The starting design is a 93-residue minibinder against an IS200/IS605 family transposase from Dyadobacter.

Target: MNDIYSRCYIHFVFAVKFKNATISPEWRESLHKYITGITQNNGHKLMAINSMPDHVHMLVGYNVTQAVAELMRLVKGDSSEFINKNKFTPVKFHWQSGYGAFSISMSDIDRHVKYILNQDQHHQNIQFRGEFMKMLKERDIDFDEKYIFEELV

Starting design: DPEKEFKEAEALAARLFDAQLKVAAENPKAEPTMVIKQNPDGGFTIVLQFKNPKNGKKITIVVTTLDELKEKIAKLNVDELVALVNKLLKKIQ

In silico complex, binder last:
């Protein structure tokens, strides 16, 4: 079990759909705990999670026996249901379809953990689309607007 | 049906990404990346990037249709794991 976590690490990113139904400070910790539970109940190790009003970052010690699409479906589906059942937002909450998944080398884990946990300090003035572009550039992925999550509507 | 096409494309791309994760677990310099985005008009974009395990060369796949994704996967000249994904693709068709 520990060998699986030590070999494969994924930084997931997914985004909120609507500007009038975003993640707020009042319940973001409840959301983080809920997502952590889903992730670990599926045999993964959640190494860091954080959120801004419009997006979530997760770093996961990944159990390669589960398909990535299956975990993302569970995390996004069950967490949106949790948000809506608790009426945390004034209108129905939705995630944007899709996600980013960036495999992280073991030598970069500590840097990524720190990056994720410091979101509140670093993203007060930085838009998610700019952050996402930077992540793609670090991988030498030539990007344009079709690769980027939509701005909130 | 655009939603059915998107879900099928997402599942197929994720299978290739899952295969590359297993390569990355044994080759720590391999850093597979996947981005899946559904556009407001119902279309989508899928980006996959990974390294050829034999020569370290980056492979970047950018597609906007399921047929394009299948075509690019079929052209991959890689190990048995990728061939298994192509075999599963034929079974789905």
């Amino acid at each position: 079990m520990n060998d699986i976590y030590s070999r494969c690490y994924i930084h997931f990113v997914f985004a909120v759909k609507f500007k009038n139904a975003t993640i707020s400070p009042e319940w973001r910790e409840s959301l983080h705990k809920y997502i952590t539970g889903i992730t670990q109940n599926n045999g993964h190790k959640l190494m860091a999670i954080n959120s801004m009003p419009d997006h979530v970052h997760m770093l996961v010690g990944y159990n390669v026996t589960q398909a990535v699409a299956e975990l993302m479906r569970l995390v996004k589906g069950d967490s949106s249901e949790f948000i809506n059942k608790n009426k945390f937002t004034p209108v129905k909450f939705h995630w944007q379809s899709g996600y980013g998944a960036f495999s992280i080398s073991m030598s970069d884990i500590d840097r990524h953990v720190k990056y994720i946990l410091n979101q509140d300090q670093h993203h007060q003035n930085i838009q998610f689309r700019g952050e996402f572009m930077k992540m793609l550039k670090e991988r030498d992925i030539d990007f344009d607007e079709k690769y980027i999550f939509e701005e909130l509507v | 049906d655009p939603e059915k096409e998107f879900k099928e494309a997402e599942a197929l791309a994720a299978r290739l990404f899952d295969a590359q994760l297993k390569v990355a677990a044994e080759n720590p310099k391999a850093e597979p990346t996947m981005v899946i985005k559904q556009n407001p008009d119902g279309g989508f974009t899928i980006v996959l990037q990974f390294k050829n395990p034999k020569n370290g060369k980056k492979i970047t796949i950018v597609v906007t249709t399921l047929d394009e994704l299948k075509e690019k996967i079929a052209k991959l000249n890689v190990d048995e794991l990728v061939a298994l994904v192509n075999k599963l693709l034929k079974k789905i068709q």

The binder's first strand pairs with a target strand, through backbone hydrogen bonds from P32, M34 and I36 to target S103, A101 and Y99. Its first helix lies alongside, against target A67, V68 and A69, while its second and third strands meet target R139 to I141 and Y147. All structures and binding outcomes here are computed, not measured. Each variant is built on the best design so far, the incumbent, and compared with it.

The predicted binding call for F17L is a loss. In the first helix, F17 rests against both target V68 and A101, whereas leucine reaches only V68. The larger ring probably helps by spanning the gap between the target's helix and strand. The starting design remains the incumbent.

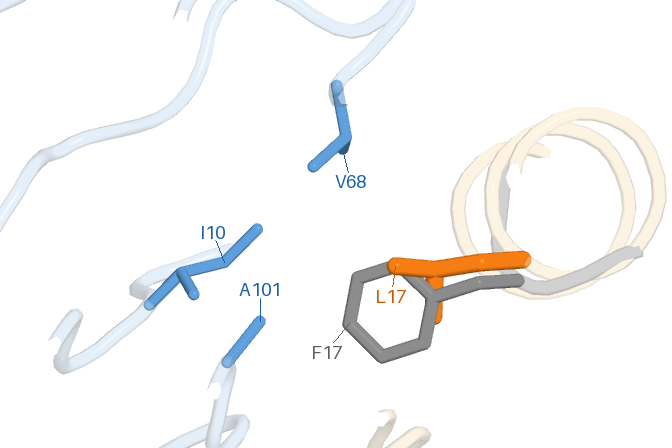
F17L beside target I10, V68 and A101, with the old side chain gray, the new one orange and target residues blue. These views use one predicted model apiece and draw its polar contacts as dashes; a bond that most other predictions lack is treated as absent in the text.

Once D18E/V35I is made, the binder is expected to grip the target more tightly than the incumbent does. On the first helix, E18 keeps the aspartate's contact with target A67 and hydrogen bond to the V68 backbone, and now also packs against V68. On the first strand, I35 touches target L136 as well as F132. Each side chain grows by one carbon, plausibly filling spare room, though neither edit is tested alone. Both are carried forward in the new incumbent.

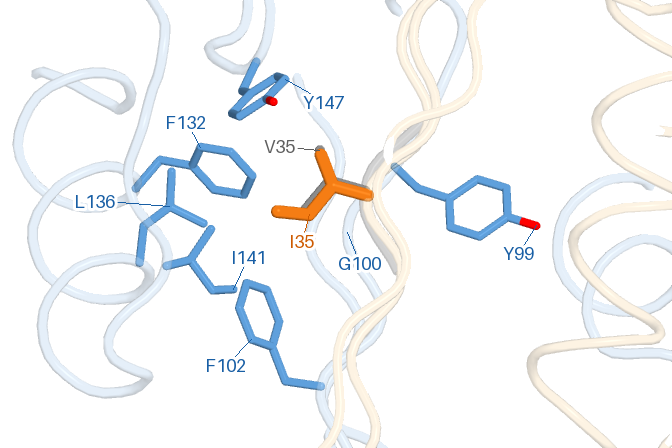
V35I among target residues including F102, F132, L136 and I141.

Predicted binding strength for E31Q/K37L seems lower than for the incumbent. Both edits lie in the first strand. Q31 keeps a backbone hydrogen bond to target R139 but no longer packs against it, and gives up a negative charge near that arginine. L37 trades target K146 for F143 and F149 while keeping I148. The added hydrophobic contact does not make the pair pay off, and neither edit is kept.

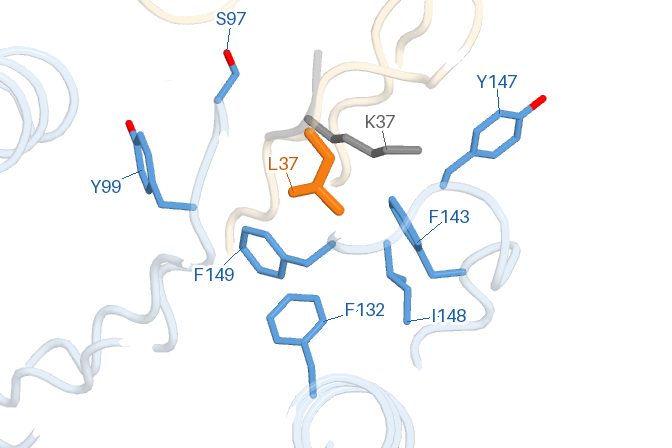
K37L with nearby target residues including F143, I148 and F149.

With F44M in place, the binder is predicted to bind much as before. Neither side chain at this second-strand position makes lasting contact with the target, which likely explains the indifference. The incumbent keeps F44.

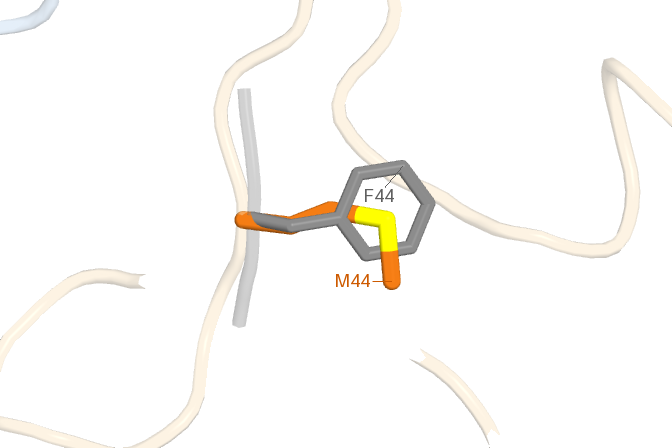
F44M, with no target residue near enough to be drawn.

For F17G/T45I, the computed call is a large loss. Glycine leaves only a grazing contact with target V68, the binder shifts, and its E10 loses hold of target A69 and Y99. In the second strand, I45 adds target F143 to the Y147 contact that threonine made. Removing the ring and putting flexible glycine in a helix is the likelier cause, given F17L, but the two edits are not separated. The variant is dropped.

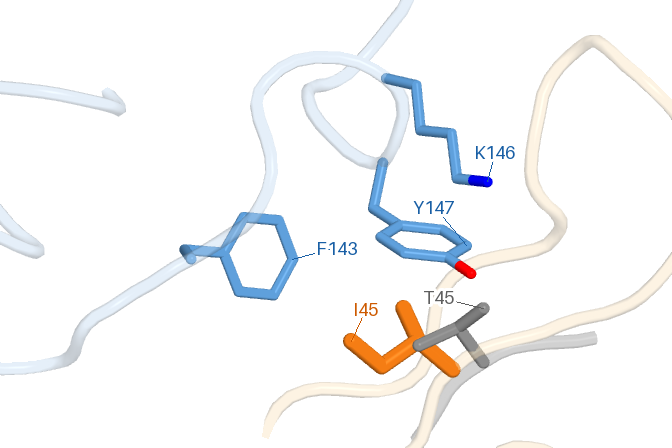
T45I next to target F143, K146 and Y147.

Once F6Y/E10W is made, the modelled grip is far looser than the incumbent's. Early in the first helix, Y6 still touches target S97 and adds a hydrogen bond to the G98 backbone. W10 meets target A69 and Y99 much as glutamate did. Binder Q38 loses its hydrogen bond to target S97, but the contacts hardly account for so large a drop. The incumbent stands.

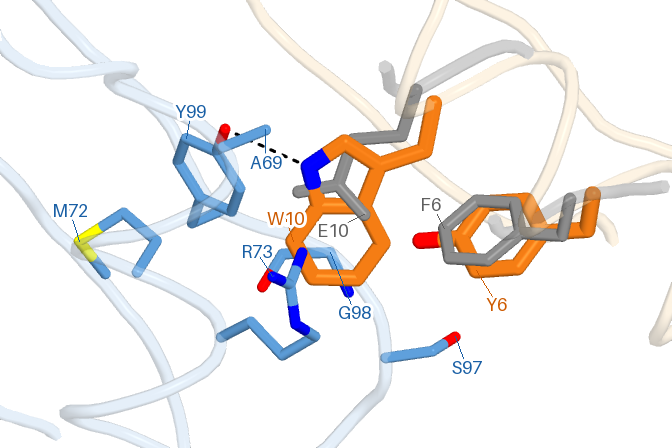
E10W and F6Y near target residues including A69, S97, G98 and Y99.

Binding for F6Q/F17P is predicted to be far weaker than for the incumbent. The edits remove the rings that lay against target S97 and against V68 and A101. The variant cannot be placed on the target with confidence, so its contacts are unknown. Proline lacks a backbone NH and may also distort the first helix. Both phenylalanines stay.

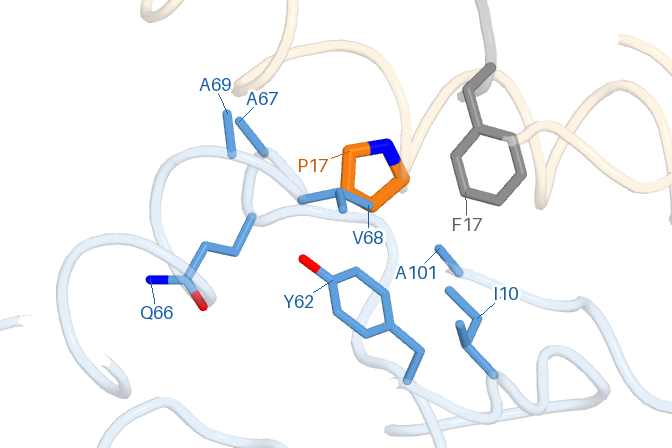
F17P laid onto the earlier design's pose, near target residues including I10, V68 and A101.

With K29F/K37R in place, the binder is expected to bind much more loosely. K29, in a loop, only brushed target S107, and phenylalanine finds no stable partner. R37 swaps packing against target K146 and I148 for a hydrogen bond to the I148 backbone and a salt bridge with E150. Elsewhere, binder F6 and E10 lose packing against target S97 and Y99, and K58 loses its salt bridge to target D142. Those losses may outweigh the new polar contacts. Neither edit is retained.

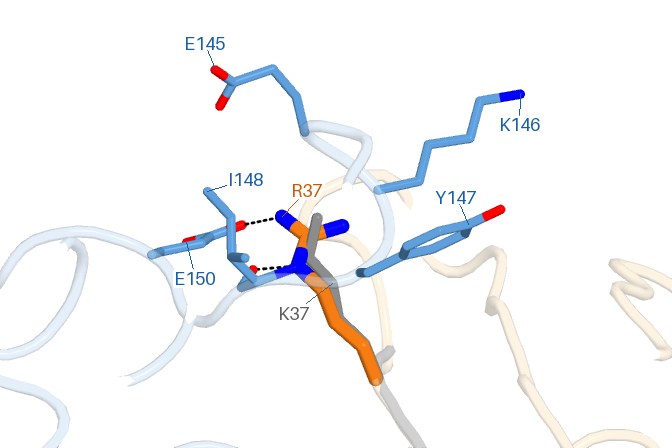
K37R beside target residues including K146, I148 and E150.

The predicted call for F17Y/L21G is a large loss. Y17 keeps target V68 and A101, reaches I10 and hydrogen-bonds to S103. One helical turn later, however, glycine gives up the packing of L21 against target C8 and I10. An emptied hydrophobic site and a floppier helix could explain the result, though tyrosine may contribute too. The incumbent is unchanged.

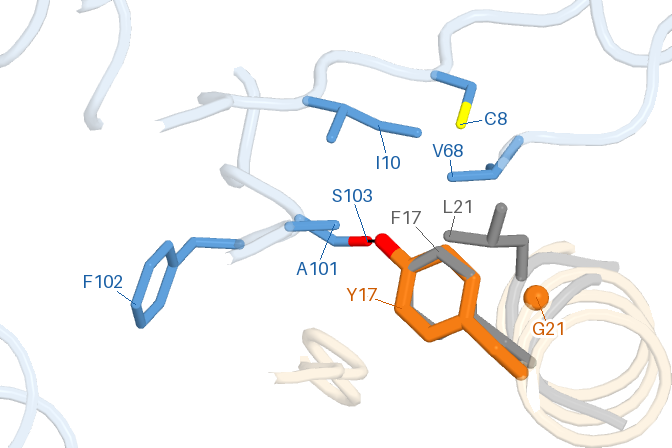
F17Y and L21G with target residues including C8, I10, V68 and S103.

Once E18Y/K37Y is made, the binder is expected to hold the target more loosely than the incumbent does. Y18 touches target V64 instead of A67 and V68, and the hydrogen bond to the V68 backbone disappears. A carboxylate probably suits this spot at the start of a target helix better than a ring. Y37 moves from target K146 to Y147, still touching I148, while binder T45 and V47 lose Y147. The pair is set aside.

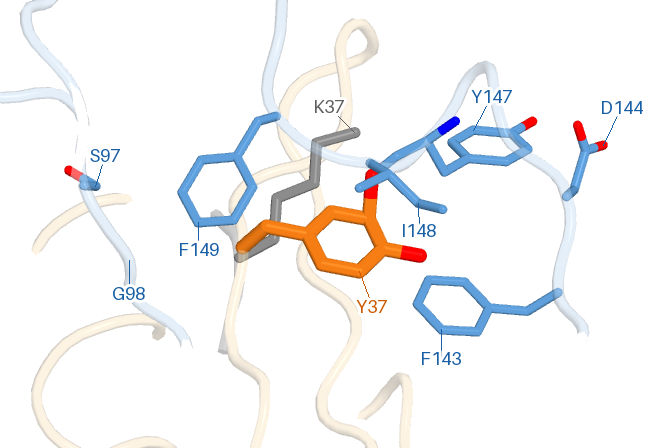
K37Y near target residues including F143, Y147 and I148.

Computed binding strength for F17Y/K37Y seems far lower than for the incumbent. Y17 keeps target V68 and A101 and adds a hydrogen bond to the A101 backbone, and Y37 again lies against target Y147 and I148. Binder E18 loses its packing on target V68, and E31 and P32 lose contacts with target R139. Both variants containing Y17 fare much worse, hinting that a hydroxyl is unwelcome in this hydrophobic site, although that edit never appears alone. Neither tyrosine is kept.

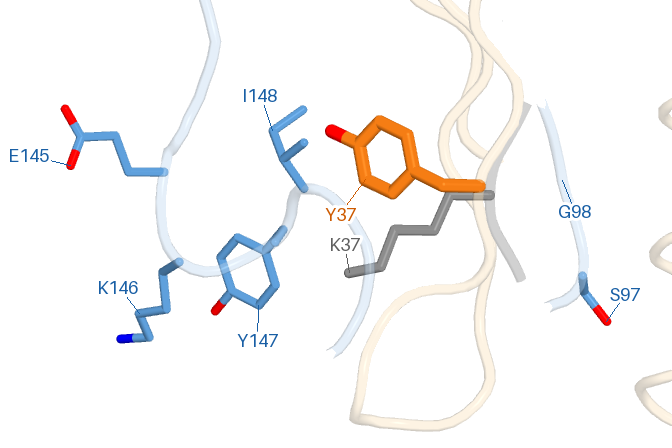
K37Y with target residues including K146, Y147 and I148.

With I35G/K58P in place, the binder is predicted to bind far more loosely. Glycine replaces the packing against target F132 and L136 with only faint contacts. In the third strand, proline loses the lysine's hydrogen bond to the target D140 backbone and salt bridge with D142. Both residues are also poor strand formers, so the sheet itself may suffer. The incumbent holds.

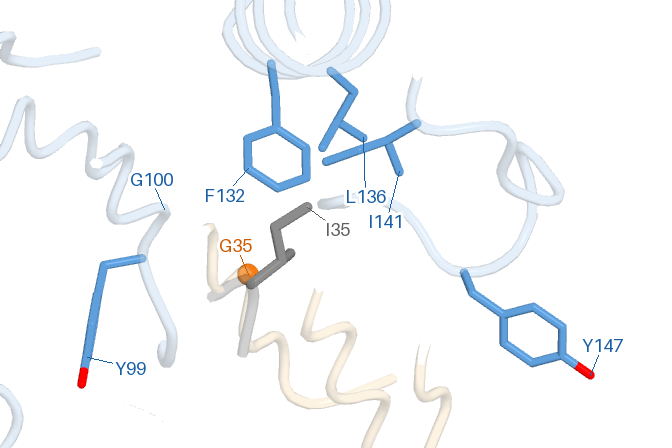
I35G among target residues including Y99, G100, F132 and L136.

For T45L/V47I, the modelled call is a loss. Both second-strand positions switch from target Y147 to F143, and binder F6 and E10 lose packing against target S97 and Y99. The larger side chains may alter how the binder sits rather than fill empty space. They are not carried forward.

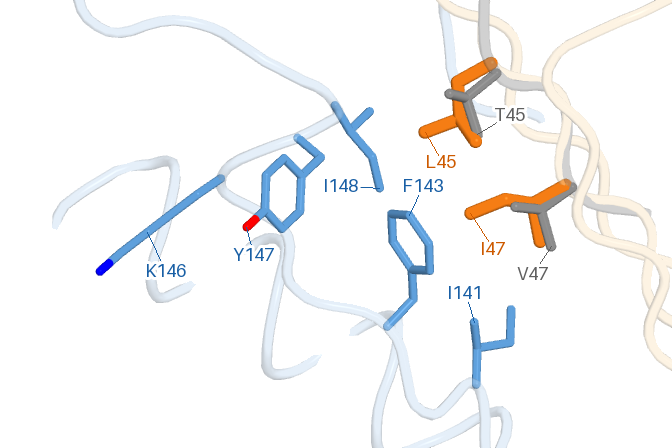
T45L and V47I beside target residues including F143 and Y147.

Once Q49L/V62M is made, the predicted grip is looser than the incumbent's. In the second strand, L49 still touches target I141 but cannot make the glutamine's hydrogen bond to the R139 backbone. In the third, M62 meets target Y147 just as valine did. Binder K58 also loses its salt bridge to target D142. The missing polar contacts are a plausible cause, and the variant is discarded.

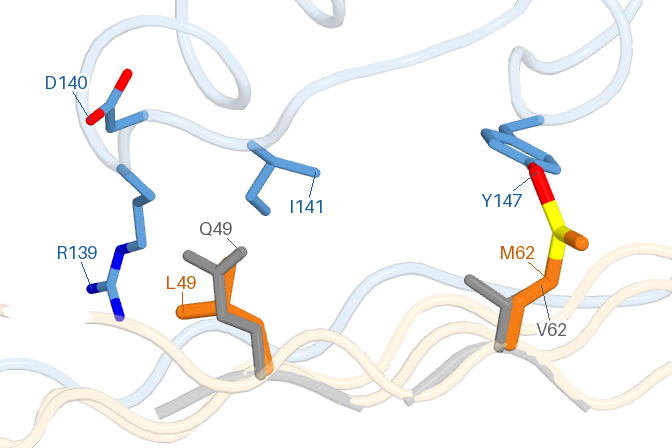
Q49L and V62M with target R139, D140, I141 and Y147.

Predicted binding strength for A25M/K87E seems level with the incumbent's. On the first helix, methionine turns a glancing contact with target R7 into real packing, with no evident benefit. Position 87, in the third helix, has no regular target contact with either charge. The incumbent stays as it is.

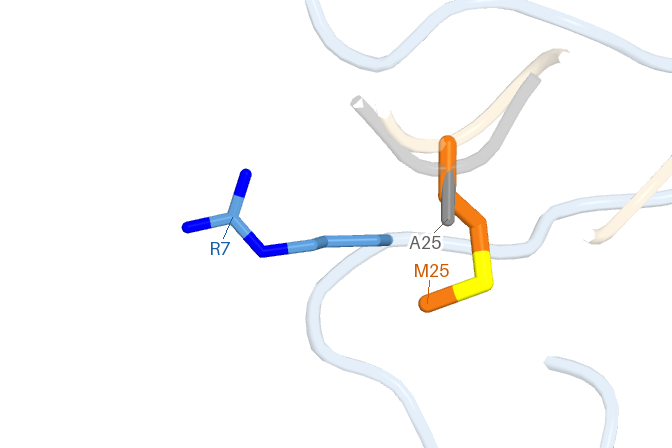
A25M beside target R7.

With P32A in place, the binder is predicted to bind more tightly. Near the start of the first strand, alanine loses the proline's packing against target S103 but keeps the backbone bonds to S103 and R139, and makes a further backbone hydrogen bond to S103. Unlike proline, alanine has a backbone NH to donate, which probably improves the strand pairing. This variant becomes the incumbent.

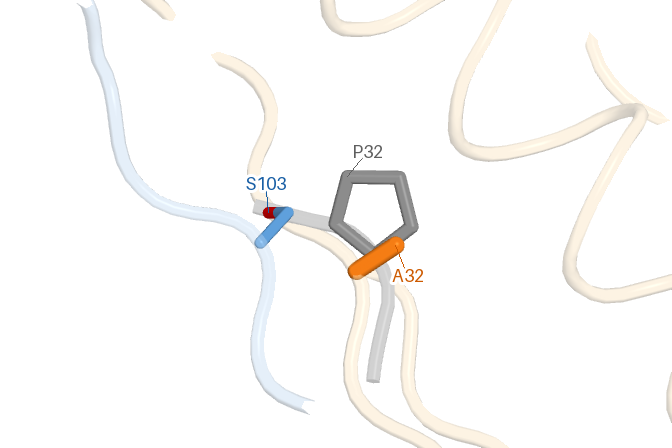
P32A beside target S103.

The computed call for M34L is a loss. Leucine keeps this first-strand position's packing against target Y99 and backbone bond with A101, while the hydrogen bond from binder K58 moves from the target D140 backbone to that of R139. These contacts leave the drop unexplained, though flexible methionine may simply fit better than branched leucine. M34 stays.

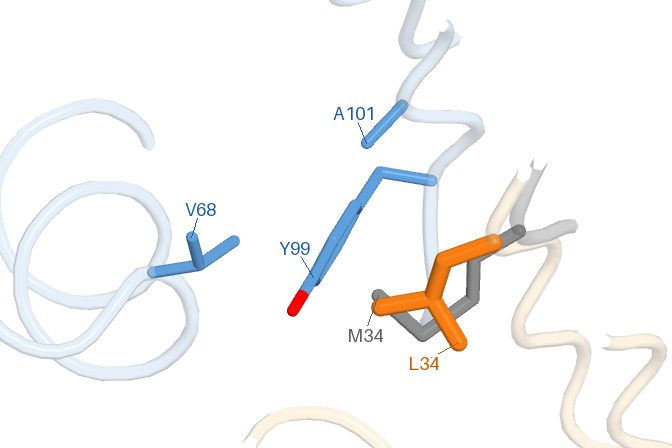
M34L with target V68, Y99 and A101.

The best design overall is D18E/P32A/V35I. It is predicted to bind better than the starting design, and its interface is modelled with confidence.

Final design: DPEKEFKEAEALAARLFEAQLKVAAENPKAEATMIIKQNPDGGFTIVLQFKNPKNGKKITIVVTTLDELKEKIAKLNVDELVALVNKLLKKIQ

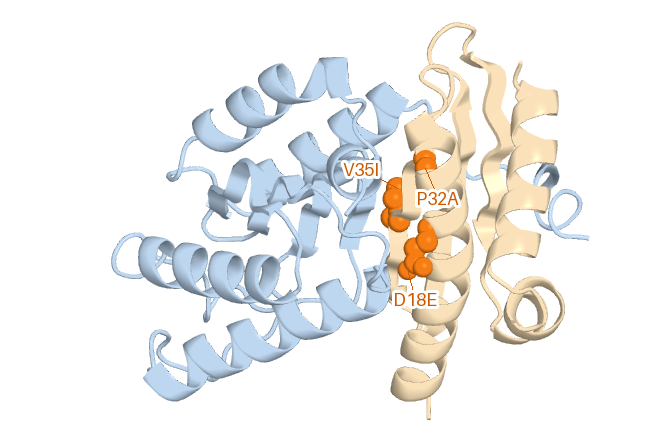
The final complex, with the target pale blue, the binder pale orange and side chains that differ from the start as orange spheres.

The predictions favor a binder that pairs its backbone with target Y99, A101 and S103, with alanine rather than proline at binder position 32 and methionine rather than leucine at 34. On the binder's helix, they favor phenylalanine at 17 spanning target V68 and A101. Evidence from paired edits also supports glutamate at 18 for the target V68 backbone, leucine at 21 against target I10, and isoleucine at 35 against target F132 and L136. Around target R139 and D140, the favored binder side chains are polar: E31, Q49 and K58.

The predictions argue against glycine or proline in the binder's contacting helix and strands, and against assuming that extra bulk or another hydrogen bond will help. Every variant that replaces binder F6, E10, K37 or T45 is predicted to bind worse, though always with a second edit present. The edits tried at binder positions 25, 44 and 87, at the rim or away from the target, make little predicted difference.